Target, a glyoxalase-like domain protein from Gemmatimonadaceae: MTAEPTLAALVRSVHRLDHEPPPVVSRLRWRFHHIGIPTHEPRPNETHLAAFGLHVSGFSSSPFGIEWMRYSDESPLHPAIKCLPHVAFEVDDLDAALEGQEVIHPPGSPSDGVRAAMILVDGAPVELIWFRENQHTGG

Starting binder, a nanobody: EVQLQASGGGLVQAGGSLRLSCAASKSISSNAVMGWYRQAPGKQRELVASIYGNGSTDYPDSVKGRFAISRDNAENTVYLQMNSLKPEDTAVYYCNTYLTPYLVFWGQGTQVTVSS

Predicted complex (target, then binder):
């Protein structure tokens, strides 16, 4: 087999030993970006994102990449997004990363140069983010 | 990356009006949400207006009927018309834009001071 592994192939057949990094990191060179953690408790310095029935806090002030997300019951987002922590990874090619995946929040961006989406992997939400500014020597 | 700049603040007497502008340095997706927020000294930042991609708007009770948000997609600008201003509206006002819950861009603020 000369084909590069795909995310879908890795999701179906990974066997990871304790000392190994996750294969998306070691094989696909994805980079940790943040963890989003749902909460029911109001927190200091929240931002209300009314379109999602959501208050967020902590992102810009966490050296560990922790963001807190407080959803209303009426939020229109997928139940997994509202109820479970998600891990977010920066990816080099968002379209390739989405191929064959169950997308629970479609790719989007308020402006050019950044795109993000949410997939469901074994019942858990995983966020995928692409930044033009972070592309390797692509110029 | 997009940069946002809020302007139009100032000192105004209670009962007066102000119009704030927030200009973006790049095109903003017509589907993006744009919002106005305010933060008074010692208080948390609070949402005062949202405008959605379909043109609909949303306001908290504290400003409903007094504030109006609008957007000009051709100029990449969002506006906040503030009428019947009260001293409790005194704050630094900020704009933002987002299309996903995890990717929010903020502008620098503009000071609004309402004297009694």
């Amino acid at each position: 087999m000369t084909a590069e592994p795909t995310l879908a192939a890795l999701v179906r057949s990974v066997h990871r030993l304790d000392h190994e990094p996750p294969p998306v990191v070691s094989r696909l060179r994805w980079r940790f970006h943040h963890i989003g953690i749902p909460t029911h408790e109001p927190r200091p310095n929240e931002t209300h994102l009314a379109a999602f029935g959501l208050h967020v806090s902590g992102f810009s002030s966490s050296p560990f990449g922790i963001e807190w997300m407080r959803y209303s019951d009426e939020s229109p987002l997928h139940p997994a997004i509202k109820c479970l922590p998600h891990v977010a990874f920066e990816v080099d090619d968002l379209d390739a990363a989405l191929e064959g995946q169950e997308v629970i929040h479609p790719p989007g961006s308020p402006s050019d140069g950044v795109r993000a989406a949410m997939i469901l992997v074994d019942g858990a939400p995983v966020e995928l983010i692409w930044f033009r500014e972070n592309q390797h020597t692509g110029g | 990356e997009v940069q946002l700049q809020a302007s139009g603040g100032g000192l105004v007497q209670a009962g007066g009006s102000l119009r704030l502008s927030c200009a973006a340095s790049k095109s903003i997706s017509s589907n993006a949400v744009m919002g106005w927020y305010r933060q008074a000294p010692g208080k948390q930042r609070e949402l005062v207006a949202s405008i959605y991609g379909n043109g609909s708007t949303d306001y908290p009770d504290s400003v409903k009927g007094r504030f109006a948000i609008s957007r000009d997609n051709a100029e990449n600008t969002v506006y906040l018309q503030m009428n019947s201003l009260k001293p409790e509206d005194t704050a630094v006002y900020y704009c933002n834009t987002y299309l996903t819950p995890y990717l929010v861009f903020w502008g620098q603020g503009t000071q609004v001071t309402v004297s009694s």

The site includes the target's P44–F52 stretch, its H105–D112 loop, and strand residues such as V114, M118, E127 and I129. The binder meets it through CDR3, with help from CDR1, CDR2 and the framework. Numbering runs sequentially along each chain, without an antibody numbering scheme.

Every structure and binding outcome here is computed, not measured. Each candidate alters the best design so far, and only improvements are carried forward.

## Candidate 1

The binder's L103, in CDR3, rests against target V114 and F131. Is L103I expected to keep, gain or lose binding?

It is likely to lose a great deal, and no reliable pose emerges. Isoleucine is similarly hydrophobic but branches nearer the backbone, so shape probably matters here.

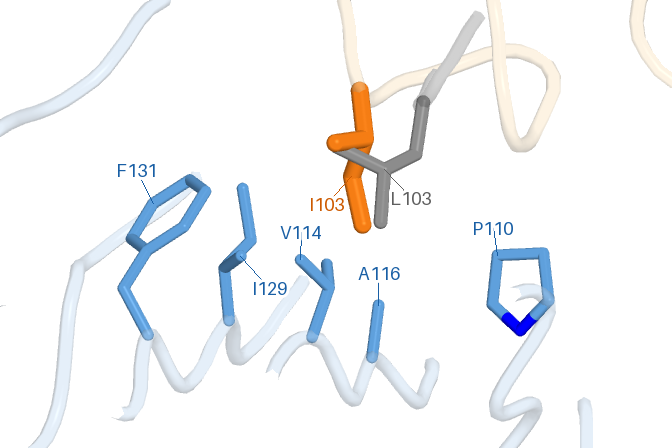
L103I near target V114, I129 and F131, with the old side chain gray, the new one orange and target residues blue. Dashes in these pictures mark polar contacts in a single prediction; only those that persist from model to model count as bonds in the text.

## Candidate 2

In CDR3, T97 touches target P110, while Y102 lies against target M69, H86, M118 and E127. T97F with Y102G: gain, loss or wash?

A predicted gain, and both changes are kept. F97 covers target P110 and S111, while G102 only grazes the target. Binder S27 gains a backbone hydrogen bond to target D112, and binder L103 trades target V114 for I129. Binder V2 and A32 lose their contacts. The ring may suit the proline, or glycine may let CDR3 settle, but the two effects cannot be separated.

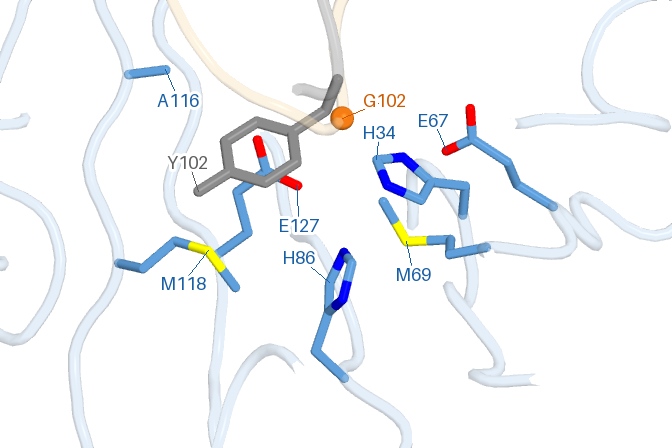
Y102G among target M69, H86, M118 and E127.

## Candidate 3

S29, in CDR1, sits against target P110, with a hydrogen bond between their backbones. Would S29L make a stronger or weaker binder?

Much weaker, by prediction, with no trustworthy placement. Such a close approach may leave little room for a larger side chain.

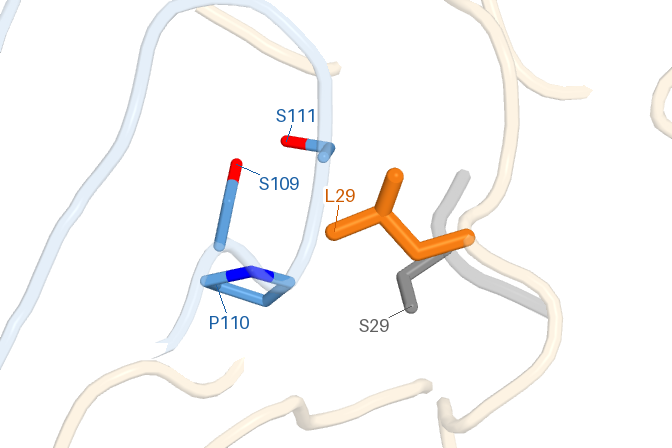
S29L, laid onto the earlier pose, beside target S109, P110 and S111.

## Candidate 4

CDR3's Y98 contacts target L49, A51 and F52 and hydrogen-bonds to the backbone of A50 and A51. Binder P101 meets target F52, L77 and H105. What do Y98T and P101V do to binding?

Predicted binding is sharply reduced, and the pose becomes uncertain. Threonine lacks tyrosine's reach and valine lacks proline's backbone restraint, so either could be responsible.

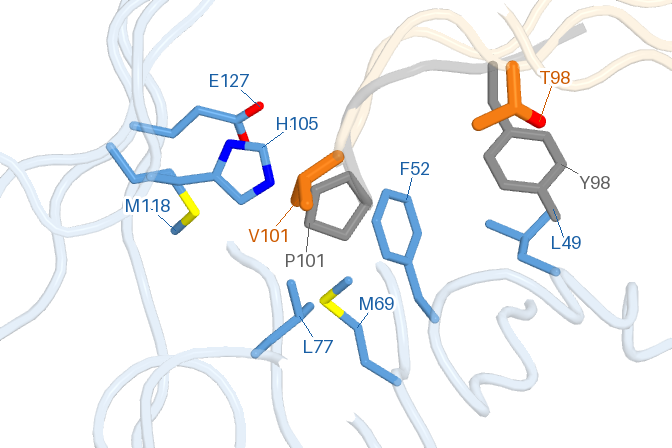
Y98T and P101V, laid onto the earlier pose, near target L49, F52, L77 and H105.

## Candidate 5

CDR3's T100 brushes target F52, H105, A116 and E127, while P101 nestles against target F52, L77 and H105. Would you expect T100H with P101D to destabilise the complex?

Yes, it is likely severely destabilised, and no convincing arrangement is found. Aspartate may be unwelcome in this largely hydrophobic spot, or histidine may crowd it.

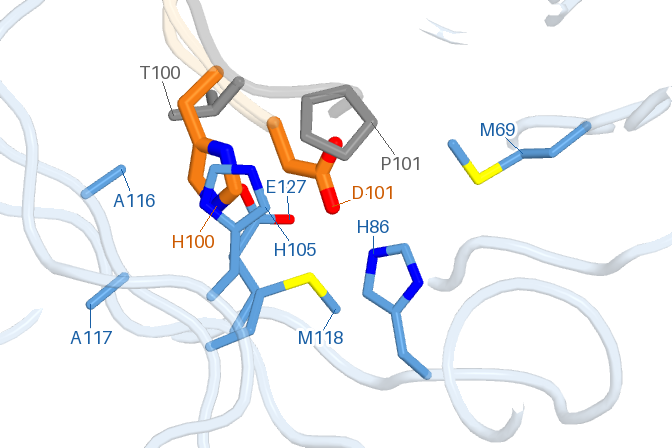
T100H and P101D, laid onto the earlier pose, near target H105, M118 and E127.

## Candidate 6

CDR3's L99 lies along target G108, S109 and P110. Should L99F keep, gain or lose binding?

It is likely to keep it, so L99 stays. F99 contacts target H105, P107, G108 and P110, and its backbone hydrogen-bonds to H105. Binder T100 gains a hydrogen bond to target E127, but binder F105 loses target P110. The loop seems to accommodate a ring without rewarding it.

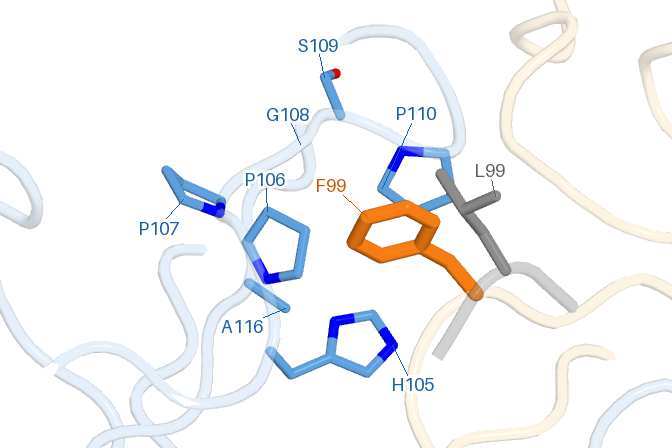
L99F beside target H105, P107, G108 and P110.

## Candidate 7

The binder's S50, in CDR2, only skims target A50. Is S50P a gain, a loss or a wash?

A computed gain, and it is carried forward. P50 makes no lasting contact with the target, so contacts do not explain the result. Proline may help by restraining the binder's backbone.

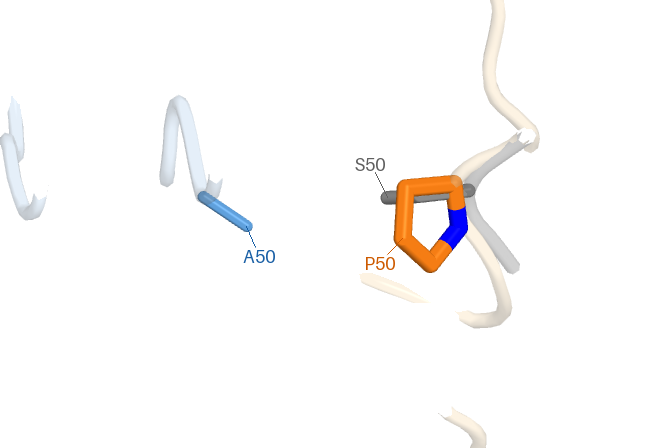
S50P near target A50.

## Candidate 8

CDR3's F97 covers target P110 and S111, while G102 grazes target H34, F59, E67 and E127. Would reverting both, F97T and G102Y, give a stronger or weaker binder?

Far weaker, as modelled. Y102 recovers its old partners, but T97 touches only target P110. Binder S27 loses its bond to target D112, binder L103 leaves target I129, and binder K26 nears the similarly charged target R132. The F97–G102 pair apparently seats the binder better, despite the tyrosine's broad contact.

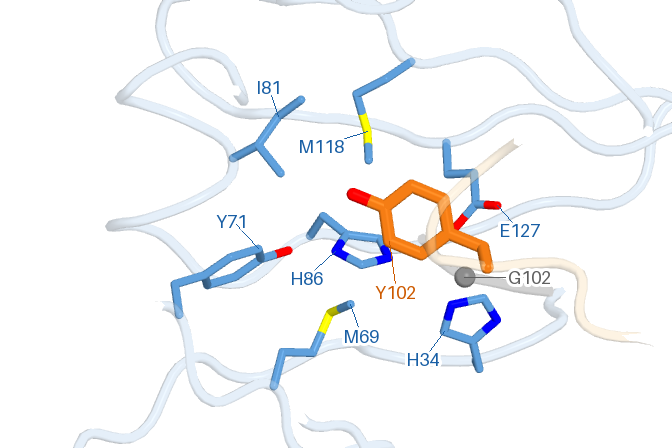
G102Y among target M69, H86, M118 and E127.

## Candidate 9

In CDR3, N96 scarcely reaches target T47, and L99 lines target G108–P110. How do N96A and L99I affect binding?

Binding is predicted to fall steeply, with no dependable pose. Since phenylalanine is tolerated at 99, isoleucine's early branch is a likelier problem than bulk. Alternatively, N96 may support the binder's loop.

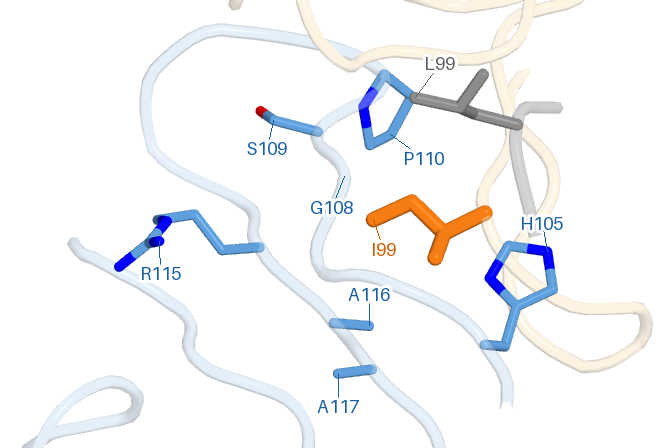
L99I near target G108, S109 and P110.

## Candidate 10

CDR3's Y98 rests on target L49, A51 and F52 and bonds to the A50–A51 backbone. Binder F105 touches target P110 and V114. Would Y98L with F105Y destabilise the complex?

Yes, probably greatly, and the binder cannot be placed with confidence. Leucine cannot make tyrosine's hydrogen bonds, and Y105 brings a hydroxyl toward nonpolar partners. Either might explain the loss.

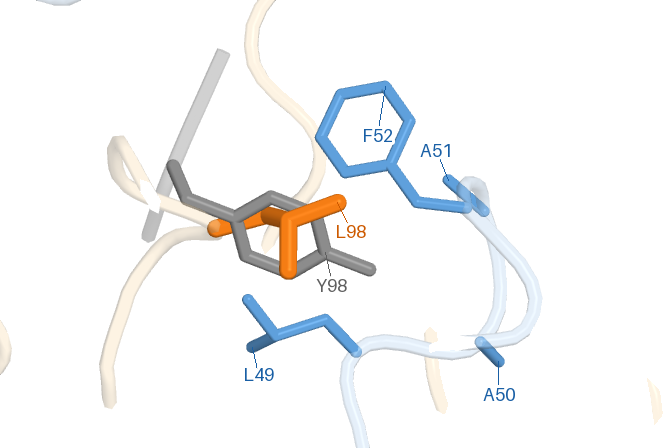
Y98L, laid onto the earlier pose, beside target L49, A50, A51 and F52.

## Candidate 11

CDR1's S29 touches target P110 and bonds to its backbone. Is S29K expected to keep, gain or lose binding?

It is likely to lose heavily. K29 retains the bond and contacts target S109–S111, though binder P101 loses target H105 and binder F105 loses target P110. Together with the leucine result, this suggests that position 29 prefers a small residue.

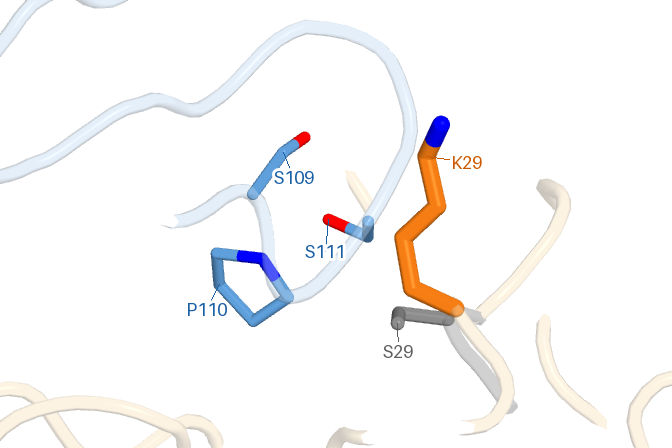
S29K beside target S109, P110 and S111.

## Candidate 12

CDR1's I28 lightly touches target P110 and S111, which CDR3's F97 covers. I28T with F97I: gain, loss or wash?

A large predicted loss, leaving the pose unresolved. Isoleucine may cover the proline less well than a flat ring does, or threonine at 28 may unsettle CDR1.

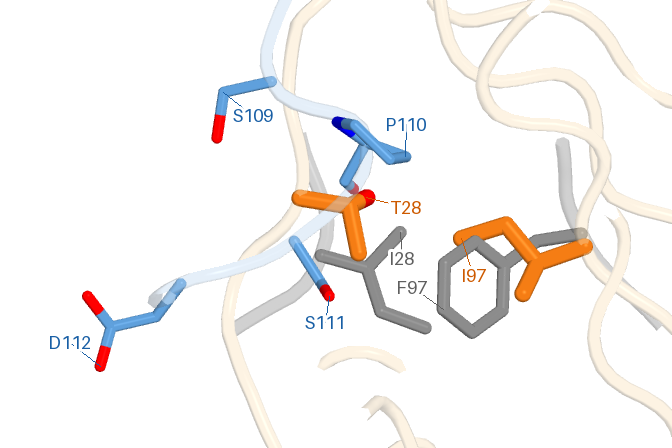
I28T and F97I, laid onto the earlier pose, near target P110, S111 and D112.

## Candidate 13

CDR3's Y98 contacts target L49, A51 and F52 and bonds to the A50–A51 backbone, while T100 rests on target A116. Would Y98F with T100G bind more strongly or more weakly?

Much more weakly, by prediction, with no credible pose. Phenylalanine keeps the ring but drops the hydroxyl, which hints that those hydrogen bonds matter. However, glycine also removes packing and may loosen the loop.

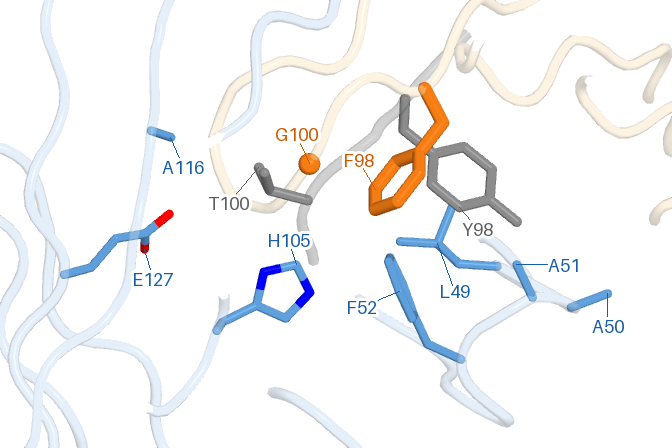
Y98F and T100G, laid onto the earlier pose, near target A50, A51, F52 and A116.

## Candidate 14

In CDR3, L103 touches target I129 and V104 touches target L49. What follows for binding from L103Y with V104I?

Computed binding is greatly reduced, and the placement is unreliable. Both side chains grow, perhaps overfilling a snug hydrophobic fit, though neither can be blamed alone.

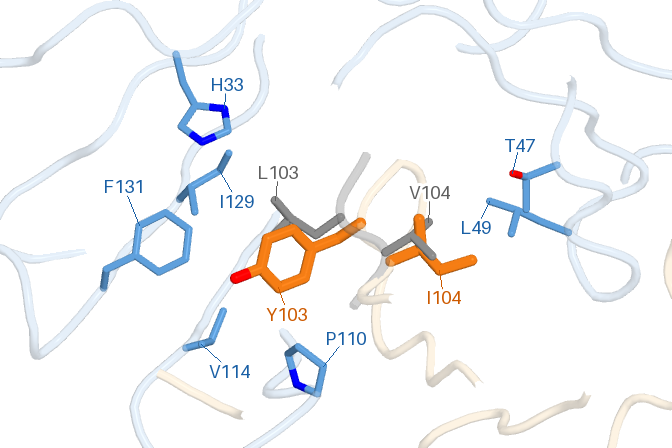
L103Y and V104I, laid onto the earlier pose, near target L49, V114, I129 and F131.

## Candidate 15

CDR1's S29 touches and bonds to target P110, and CDR3's G102 skims target H34, F59, E67 and E127. Would you expect S29E with G102A to destabilise the complex?

Yes, it is likely strongly destabilised. E29 keeps the bond and adds target S109, A102 still hardly touches the target, and binder Q44 loses its hydrogen bond to target N45. These small shifts explain little. A larger residue at 29 again looks suspect, but losing glycine's flexibility could also contribute.

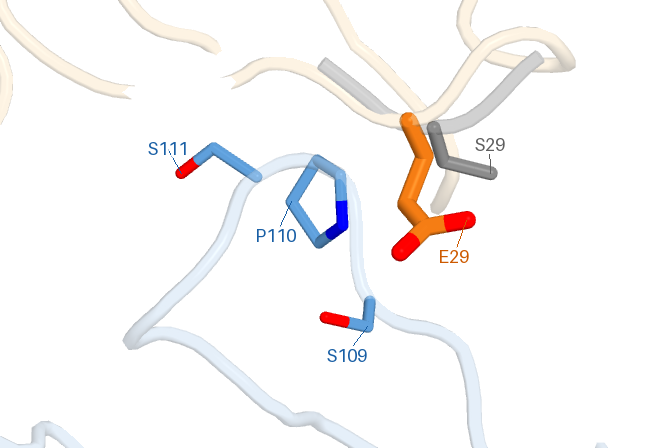
S29E beside target S109, P110 and S111.

## Candidate 16

CDR2's Y52 leans on target A51. Should Y52P keep, gain or lose binding?

It is likely to lose substantially. P52 has no persistent target contact. Binder V33 takes up target A51 and binder T100 bonds to target E127, while binder P101 swaps target H105 for M118. These contacts apparently cannot replace the ring, and proline may also distort CDR2.

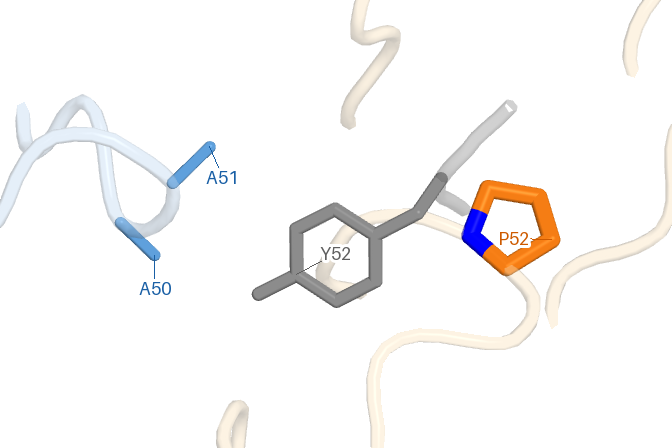
Y52P near target A50 and A51.

## What the predictions favor

The best design overall is candidate 7, carrying S50P, T97F and Y102G: EVQLQASGGGLVQAGGSLRLSCAASKSISSNAVMGWYRQAPGKQRELVAPIYGNGSTDYPDSVKGRFAISRDNAENTVYLQMNSLKPEDTAVYYCNFYLTPGLVFWGQGTQVTVSS

It is predicted to bind far better than the starting design, with moderate confidence in the modelled interface.

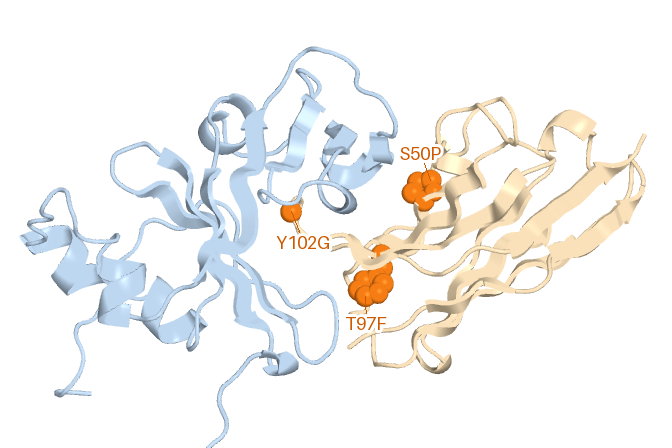
The final complex, with the target pale blue, the binder pale orange and side chains that differ from the start as orange spheres.

Around target P110, the predictions favor a small serine at binder position 29, leucine or phenylalanine at 99, and phenylalanine at 97 paired with glycine at 102. Along target T47–F52, they favor tyrosine at 52 and at 98, where it both packs and reaches backbone hydrogen-bond partners. Framework Y37, Q44, L47 and W106 also contact the target but remain untested.

Binder L103 suits the hydrophobic patch at target I129, and proline at 50 helps without steady contact. Binder T100, P101, V104 and F105 seem worth keeping, although they, like Y98, are only ever changed in pairs.

The predictions disfavor larger residues at binder position 29, isoleucine at 103 and proline at 52. Even conservative swaps in CDR3 can be costly, and extra contacts alone do not promise stronger predicted binding.